User: The target is a HAD-IA family hydrolase from Desulfovibrionaceae.

Target sequence: MNMKYPGAVLFDMDGVIFDSEPIHERIFIEYAAELGFVCPPEEYRHLIGTSSVTQWRLMKEKHHLPDAPQALSDEKMAHYKTFLAASSGLRPISGIPTLLNDLTMHDIPFALASSNTTDVIEATLKAIGLHTVITTIVGGNDVPQAKPAPDIFLLAAKKLKVPPKDCLVIEDSTNGILAARRAGMRSLGFNNPNSPGQQLHTADFECSSLEGLTVNELCHIFTHPPK

Starting binder: GDIEVKLMQLEEVYDILLEYFSEEKREEFRRRIEEFKERFLPLGDEFTLEQLYEIQDVQDSISKDMKRTYYEATGDDRYLDQ

Folding the sequences together gives this model.
Amino acid sequence: MNMKYPGAVLFDMDGVIFDSEPIHERIFIEYAAELGFVCPPEEYRHLIGTSSVTQWRLMKEKHHLPDAPQALSDEKMAHYKTFLAASSGLRPISGIPTLLNDLTMHDIPFALASSNTTDVIEATLKAIGLHTVITTIVGGNDVPQAKPAPDIFLLAAKKLKVPPKDCLVIEDSTNGILAARRAGMRSLGFNNPNSPGQQLHTADFECSSLEGLTVNELCHIFTHPPK
Amino acid sequence: GDIEVKLMQLEEVYDILLEYFSEEKREEFRRRIEEFKERFLPLGDEFTLEQLYEIQDVQDSISKDMKRTYYEATGDDRYLDQ
């Protein structure tokens, strides 16, 4: 049997490394209240999947806010970064530290590829204690096109000097799985309960937990044909 | 843009499942995806909140019908709850 290990693993951050969506929802709703309006959770759920600037354009229109959508988006992100800097006890998603250690022990390089800007990525990694473990980073500001364009994963693979066909992407989002496919990479879709409504069926494999995931299990993905 | 992504998602579901569709269903879903494109793609990034709800409803309807057609053809319910 030809056993295939991934040549590299490329991690999304939000919903894979760090369970950020509940925090983004909280900050959004609190910032809305500061601006003088209520955003019901069910309305927020319809905004998930649109860009932050689009979300705030829609809120500006509905609630007659004077600020530009970009300024609203930037201020909400500033609240998020303040939360990260002030917090203690934030942890990676369960299973991630063990997997990173297993990858290290097998000499399999890894990188983080996130739609966030590099400063948010660094703040997040520092807040969860992984800033010295994950040192190869590609942020949304490093590429001309966001997911589902493949750019972010292609740049991450280039930084690791591993061809795309040898890379495995771990993602929790519809856009991320599509980006991995367009990059010519295999993918593992993580069904994170805090990322509802994602369509991960195009991933090569899916899982409901990262707990106990090992390099040997990733080899299974590379041994079997893609979906 | 956001609408382009939703269109790509529909096309991907179609491409993955089309071998399980009858010729009539292939034509039905191709037509509905083209109608989605013609109706919503011109909005670009300027859609209203009400239009966003409508875009999501139409996308969900097409996607669910494709997944149900797959289930009816195969007995495999893996996609019905996604």
């Amino acid at each position: 049997m030809n056993m295939k290990y991934p040549g590299a693993v490329l991690f999304d951050m939000d919903g894979v490394i760090f369970d950020s969506e509940p925090i983004h929802e909280r900050i959004f709703i609190e910032y809305a209240a500061e601006l003088g309006f209520v955003c019901p959770p069910e309305e927020y759920r319809h905004l998930i999947g649109t860009s932050s600037v689009t979300q705030w354009r829609l809120m500006k229109e509905k609630h007659h806010l004077p600020d530009a959508p970009q300024a609203l988006s930037d201020e909400k992100m500033a609240h998020y970064k303040t939360f990260l800097a002030a917090s203690s006890g934030l942890r990676p998603i369960s299973g991630i530290p063990t997997l990173l250690n297993d990858l290290t022990m097998h000499d399999i390089p890894f990188a983080l590829a996130s739609s966030n800007t590099t400063d948010v990525i660094e703040a997040t990694l520092k807040a969860i204690g992984l800033h010295t473990v994950i040192t190869t980073i590609v942020g949304g500001n490093d590429v001309p096109q966001a997911k589902p364009a493949p750019d972010i994963f292609l740049l991450a693979a280039k930084k690791l000097k591993v061809p795309p066909k040898d890379c495995l992407v771990i993602e929790d989002s519809t856009n991320g799985i599509l980006a991995a496919r367009r990059a010519g990479m295999r993918s593992l879709g993580f069904n994170n309960p805090n990322s509802p409504g994602q369509q991960l069926h195009t991933a090569d494999f899916e899982c409901s937990s990262l707990e106990g995931l090992t390099v040997n299990e990733l080899c299974h993905i590379f041994t079997h044909p893609p979906k | 843009g956001d609408i382009e992504v939703k269109l790509m998602q529909l096309e991907e579901v179609y491409d993955i499942l089309l071998e399980y569709f009858s010729e009539e269903k292939r034509e039905e879903f191709r037509r509905r995806i083209e109608e989605f494109k013609e109706r919503f793609l011109p909005l670009g990034d300027e859609f209203t909140l009400e239009q966003l709800y409508e875009i999501q409803d139409v996308q969900d309807s097409i996607s669910k019908d494709m997944k149900r057609t797959y289930y009816e053809a195969t007995g495999d319910d893996r996609y019905l709850d996604q």

All structures and binding outcomes here are computed predictions, and none has been measured.

Give a verdict on T74R: tighter, looser, or the same binding?

Expert: Much tighter, by prediction, so T74R is carried forward. Neither Thr74 nor Arg74, in binder helix 3, steadily touches the target, but the pose shifts. The binder's Asp2 gains packing on target Thr54 and its Met8 on Leu178, while its Glu12 switches salt bridges from Arg181 to Arg182. Packing on target Leu58 and His201 is partly given up. The benefit seems indirect.

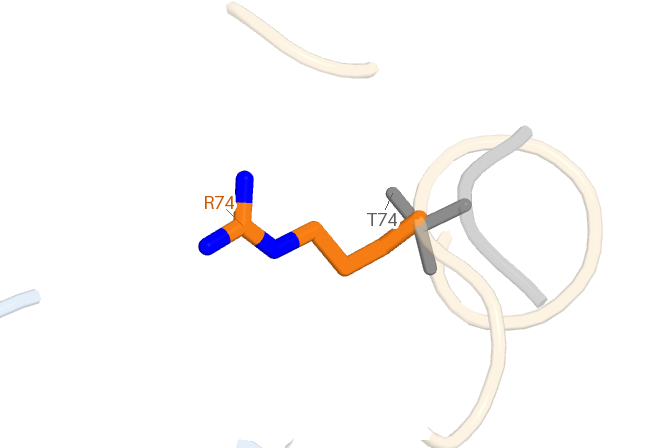
T74R, with the old binder laid onto the new pose, the old side chain gray and the new orange; target residues, blue in these close-ups, are too distant to be drawn. In every panel, a dashed line is a polar contact in that particular model; the text counts only contacts that most of the models share.

User: Does Q9R+E12D+L80V favour or disfavour binding?

Expert: It strongly disfavours predicted binding against the best design so far. In binder helix 1, Arg9 and Asp12 keep their predecessors' contacts. In the tail, Val80 still touches target Phe205 and Ile221 but loses Leu188, and binder Met8 leaves Leu178. Valine may be too short for that hydrophobic patch, though no mutation is isolated.

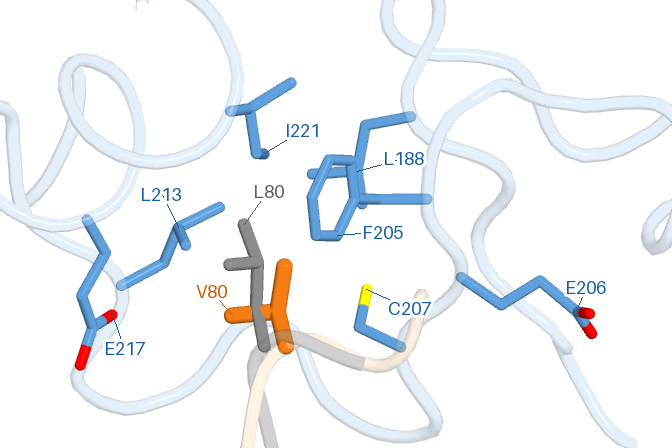
L80V beside target Leu188, Phe205 and Ile221.

User: How does L49T+Q56R+Y71I affect recognition of the target?

Expert: Predicted recognition looks essentially the same, so these helix 3 mutations are not kept. Thr49 loses leucine's packing on target Glu43, and Ile71 loses tyrosine's contacts with His201 and Glu206. Arg56 keeps a hydrogen bond to the target's His46 backbone and adds one to Ile48. Gains and losses may cancel.

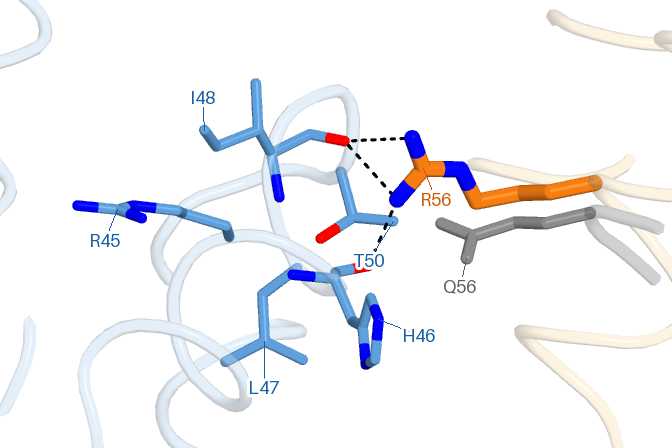
Q56R near target His46 and Ile48.

User: Would E12W be considered an affinity-maturing change?

Expert: No, it erodes predicted affinity. The binder's Glu12 packs on target Leu178 and forms a salt bridge with Arg182. Tryptophan keeps Leu178 and adds Thr174, Ile177 and Thr202, but cannot pair with arginine. Charge pairing appears to matter more here than extra packing.

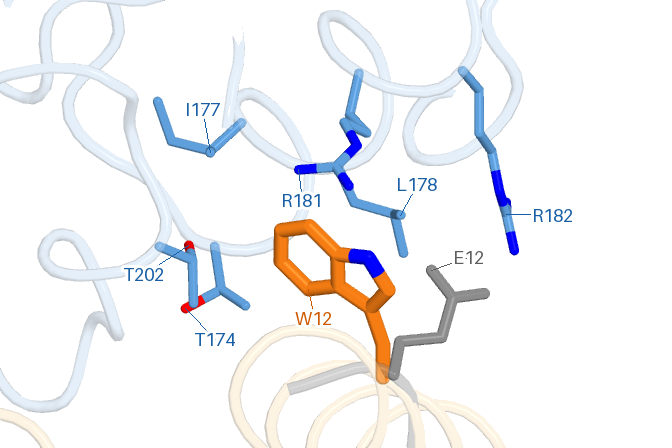
E12W among target Thr174, Ile177, Leu178, Arg182 and Thr202.

User: Does the E46Y+L49K+K67E variant hold on more tightly?

Expert: Seemingly not; its predicted grip is far looser, and it has no reliable modelled placement. Beforehand, the binder's loop residue Glu46 lies near target Glu61, Leu49 packs on Glu43, and Lys67 on His201. Without trustworthy new contacts, the cause stays open.

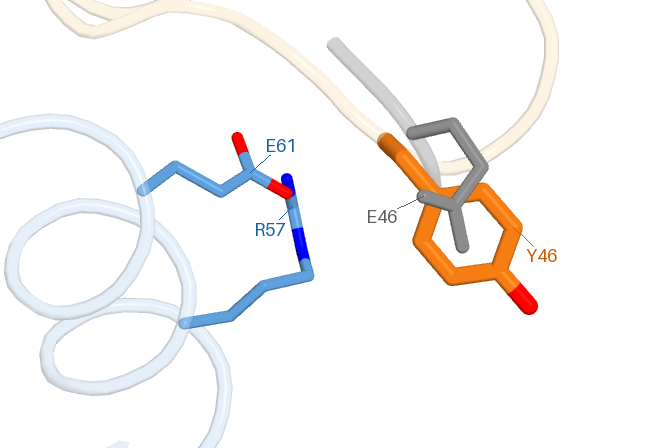
E46Y laid onto the earlier design's pose, near target Arg57 and Glu61.

User: What is the verdict on T48Y: tighter, looser, or the same?

Expert: Much looser, as modelled. Binder loop residue Thr48 only grazes target Leu58, and tyrosine merely brushes Leu58 and Glu61. Farther away, binder Tyr70 loses its hydrogen bond to Lys227 and Asp81 its packing on Ser208. Local contacts don't explain the drop; perhaps threonine helps shape the approach to helix 3.

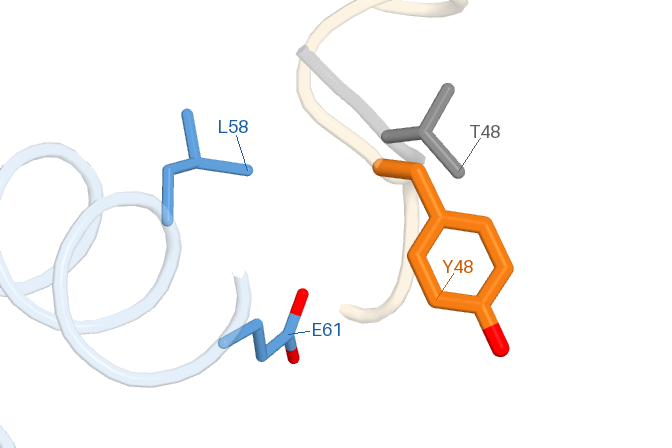
T48Y near target Leu58 and Glu61.

User: Comment on whether Y53W+L80D favours binding.

Expert: It disfavours predicted binding. Binder Trp53 packs on target His46 as tyrosine does. Asp80, however, loses leucine's packing on target Leu188, Phe205 and Ile221 and its backbone bond with Glu206. Neighbouring binder Arg78 also loses contacts. A charge probably suits this greasy patch poorly, though Trp53 could contribute.

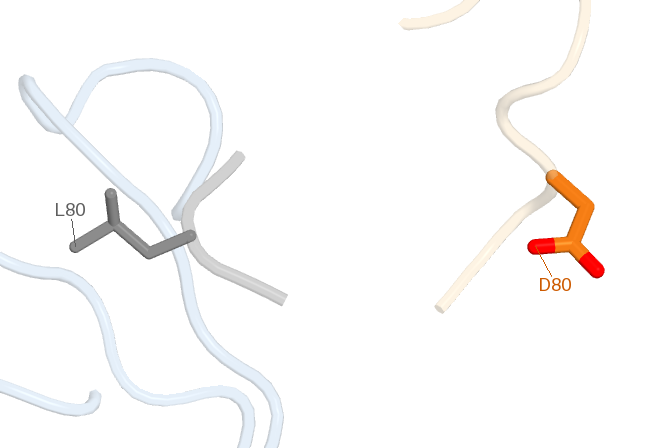
L80D, with the old binder laid onto the new pose and no target residue close enough to draw.

User: What does E46P+L52I do to recognition?

Expert: Recognition is predicted to suffer greatly. Binder Pro46 now packs on target Arg57, and Ile52 adds Leu58 to leucine's contact with Thr50. Yet binder Asp45 loses its backbone hydrogen bond to Arg57, and Phe47 leaves Thr54. Rigid proline or branched isoleucine may unsettle the loop.

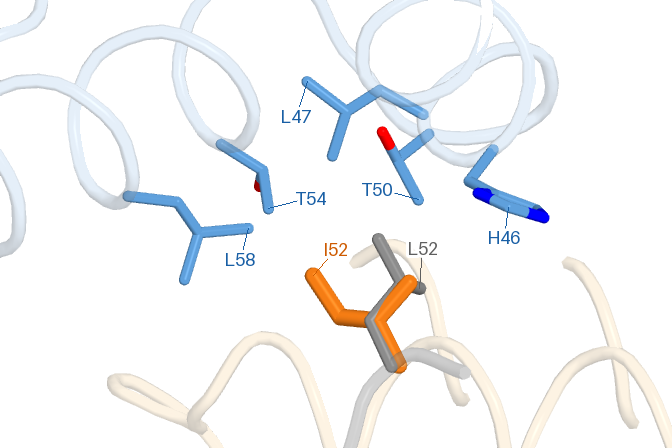
L52I near target Thr50, Thr54 and Leu58.

User: Does M8D+L17Y+Y53R mature affinity?

Expert: No, computed affinity falls. Binder Asp8 trades methionine's packing on target Pro148 and Leu178 for a salt bridge with Arg182. Tyr17 adds hydrogen bonds to target His201, but Arg53 hardly reaches His46, and binder Val13 and Tyr70 lose packing. The new polar contacts seem not to repay those losses.

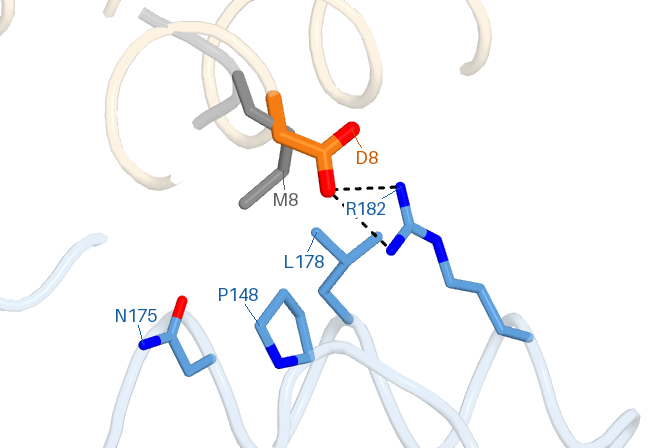
M8D near target Pro148, Leu178 and Arg182.

User: Does E46A+S63P+K67L grip more tightly?

Expert: Seemingly not; its modelled grip loosens sharply. Binder Ala46 just skims target Arg57, Pro63 packs on Gln199 where serine scarcely reaches, and Leu67 keeps lysine's packing on His201. Binder Tyr71 loses its hydrogen bond to Glu206. Proline may distort helix 3, but losing the acid at 46 could also count.

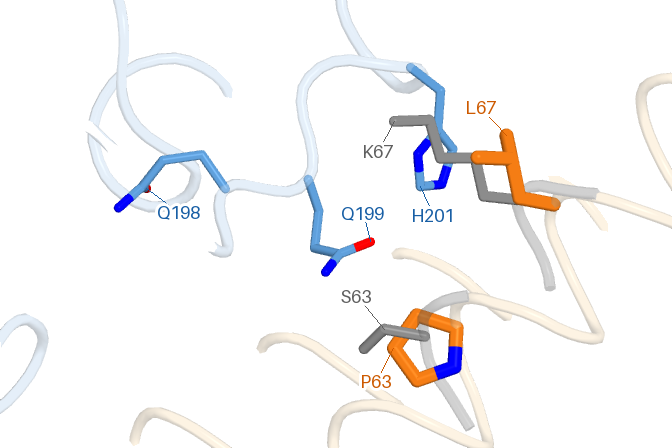
K67L and S63P near target Gln198, Gln199 and His201.

User: Is L17A+D45N+D81A tighter, looser, or the same?

Expert: Far looser in the prediction. Binder Ala17 loses leucine's packing on target His201, while Asn45 keeps the backbone bond to Arg57. In the tail, Ala81 gives up aspartate's packing on target Cys207 and Ser208 and its hydrogen bonds to Ser208. Two contact points vanish, but their shares cannot be separated.

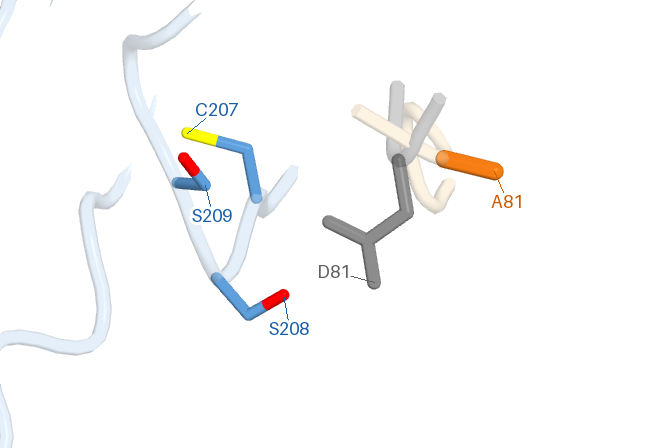
D81A near target Cys207, Ser208 and Ser209.

User: Is binding favoured or disfavoured by Q9K+E46V?

Expert: Heavily disfavoured, as computed. Binder Lys9 still packs on target Thr174 but lacks glutamine's hydrogen bond to Asn175, and binder Met8 leaves Leu178. Val46 makes only glancing contact with target Arg57. Both variants with a basic residue at 9 fare badly, hinting that neutral glutamine fits better, though each carries other mutations.

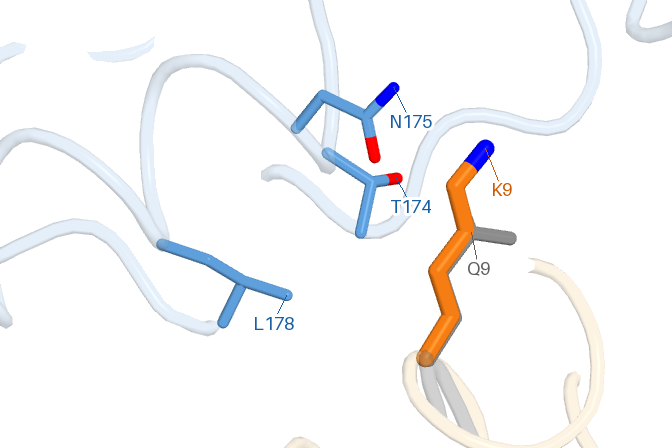
Q9K near target Thr174, Asn175 and Leu178.

User: How well does the binder recognise the target with K6I+E12D+Y53F?

Expert: Predicted recognition suffers. Binder Ile6 loses lysine's faint touch on target Gly49 and Thr50, while Asp12 and Phe53 preserve the old contacts. Binder Met8 again leaves Leu178. The shorter acid at 12 may subtly shift helix 1, but the contacts explain little.

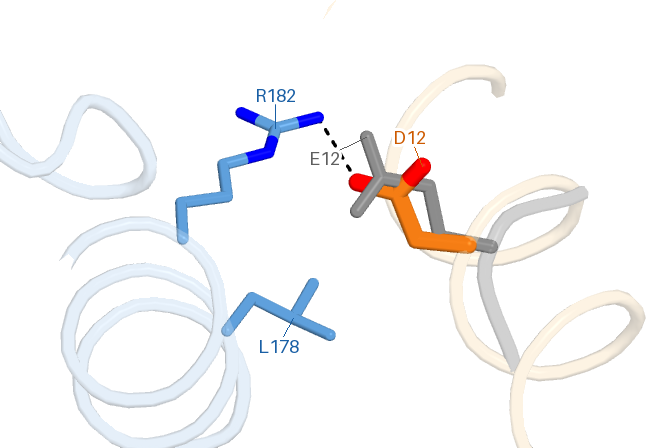
E12D beside target Leu178 and Arg182.

User: Would I16V+R78G count as affinity-maturing?

Expert: No, it lowers expected affinity. Binder Val16 retains packing on target Arg181 and Thr202. Gly78 keeps the backbone bond with target Glu206 but loses arginine's hydrogen bond to the Asp204 backbone and its packing on Phe205. That side chain plausibly helps secure the tail.

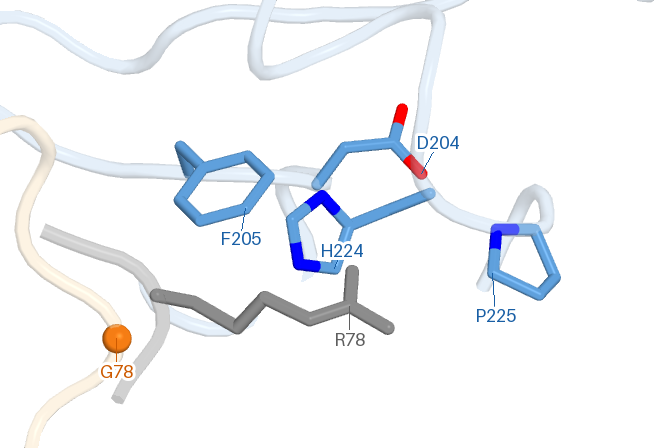
R78G near target Asp204, Phe205, His224 and Pro225.

User: Does F47L+L52I hold the target more tightly?

Expert: Seemingly not; the predicted hold is much weaker. Binder Leu47 keeps its backbone bond to target Arg57 but loses the ring's packing on Thr54, while Ile52 still touches Thr50. Binder Asp2 also loses its bonds to Ser51 and Thr54. Phenylalanine may organise this corner, although L52I is now shared by two large drops.

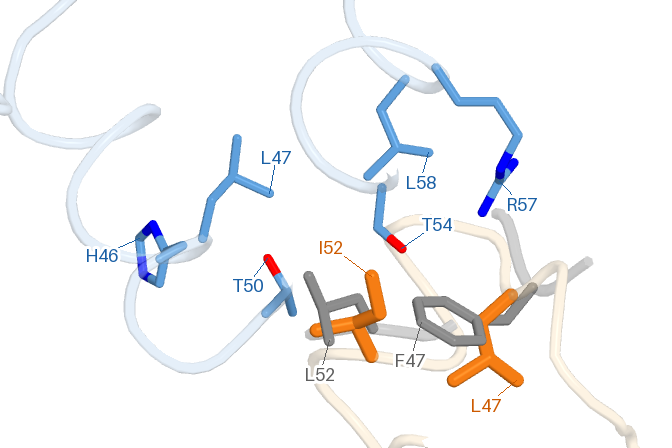
L52I and F47L near target Thr50, Thr54 and Arg57.

User: Give a verdict on V5E+E46D.

Expert: Tighter, by prediction, and both join T74R in the best design so far. In binder helix 1, Glu5 hydrogen-bonds to target Asn175, which valine only brushes. Asp46 lightly touches target Arg57 and no longer sits close to the like-charged Glu61. Binder Leu49 and Leu80 gain packing on Leu58 and Leu213. The new bond, reduced repulsion or both may help.

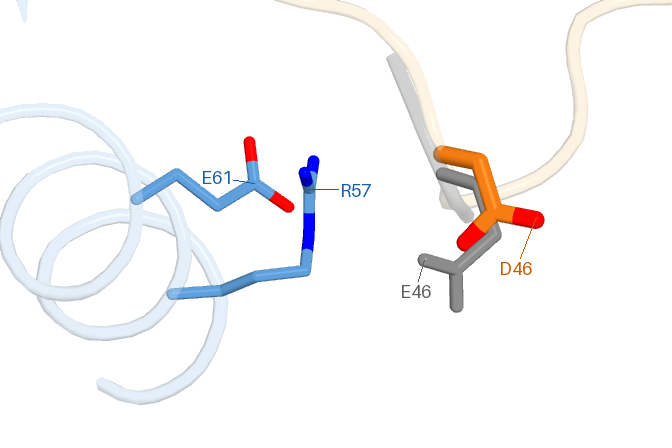
E46D near target Arg57 and Glu61.

User: Does D2Y+I16Y+K67E favour or disfavour binding?

Expert: It disfavours modelled binding relative to that design. Binder Tyr2 packs on target Gly49 and Thr50 but forfeits aspartate's hydrogen bonds to Thr54 and the Ser51 backbone. Tyr16 adds a hydrogen bond to target Arg181 and packing on Lys227, while Glu67 still touches His201. Losing Asp2's bonds is a plausible cost, though not an isolated one.

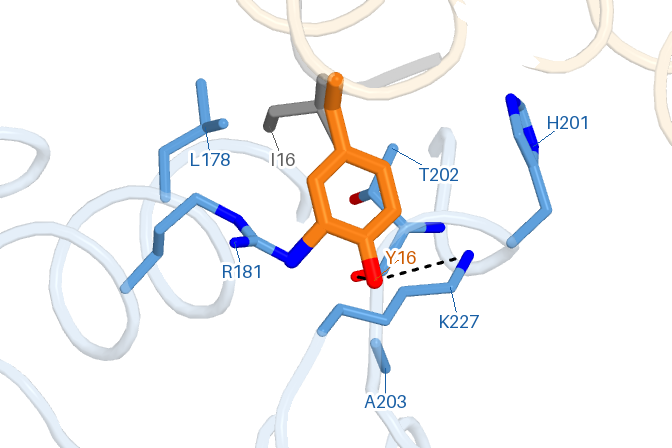
I16Y near target Arg181, Thr202 and Lys227.

User: What effect does L17D+Q59Y+D81N have on recognition?

Expert: Predicted recognition improves, and all three are kept. Binder Asp17 replaces packing on target His201 with a hydrogen bond and adds a salt bridge to Lys227. Tyr59 just reaches target Gln199, where glutamine has no steady contact, and binder Ser63 and Lys67 gain hydrogen bonds to Gln199 and the Gln198 backbone. Asn81 loses aspartate's contacts with target Cys207, Ser208 and Ser209, so these seem dispensable here. Asp17 is a likely contributor, but is never tried alone.

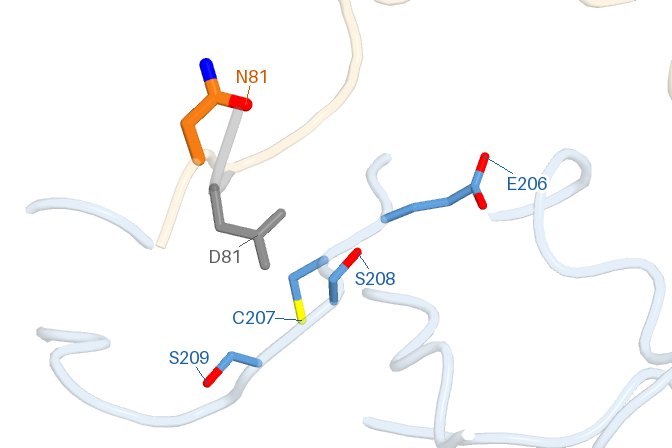
D81N near target Cys207, Ser208 and Ser209.

User: Which design is best overall, and what does this target want?

Expert: The best carries V5E+L17D+E46D+Q59Y+T74R+D81N. It is predicted to bind far better than the start, with a confidently modelled interface.

Final binder: GDIEEKLMQLEEVYDIDLEYFSEEKREEFRRRIEEFKERFLPLGDDFTLEQLYEIQDVYDSISKDMKRTYYEARGDDRYLNQ

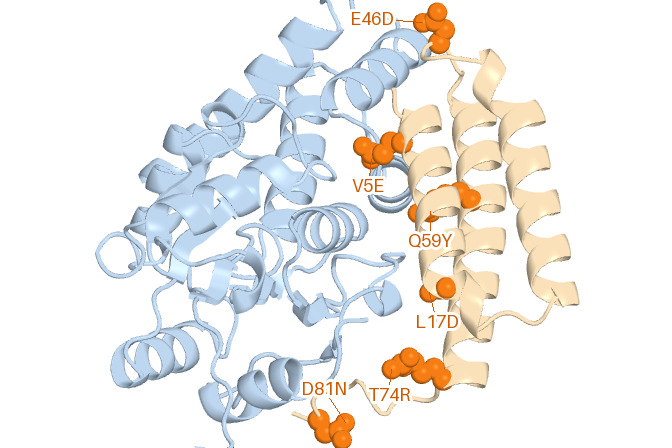
The final complex, with the target pale blue, the binder pale orange and the side chains that differ from the start as orange spheres.

On binder helix 1, the predictions favour well-placed acids: Asp2 for target Ser51 and Thr54, Glu5 for Asn175, Glu12 for Arg182, and Asp17 for His201 and Lys227. Between them, Gln9 supplies a neutral hydrogen bond to Asn175, and Met8, Val13 and Ile16 provide hydrophobic packing.

In the binder's middle loop, they favour an acid at 46, backbone bonds from Asp45 and Phe47 to target Arg57, and Phe47's ring on Thr54. Helix 3 sets Leu52 on target Thr50, Tyr53 on His46, and Lys67, Tyr70 and Tyr71 around His201, with Arg74 apparently helping indirectly. The tail needs Arg78's reach and Leu80's hydrophobic bulk at target Phe205, with backbone bonds to Glu206.

The predictions argue most directly against tryptophan at binder position 12 and tyrosine at 48. Less certainly, since these mutations come in groups, they discourage a basic residue at 9, isoleucine at 52, proline in the middle loop or helix 3, and a shorter or charged side chain at 80.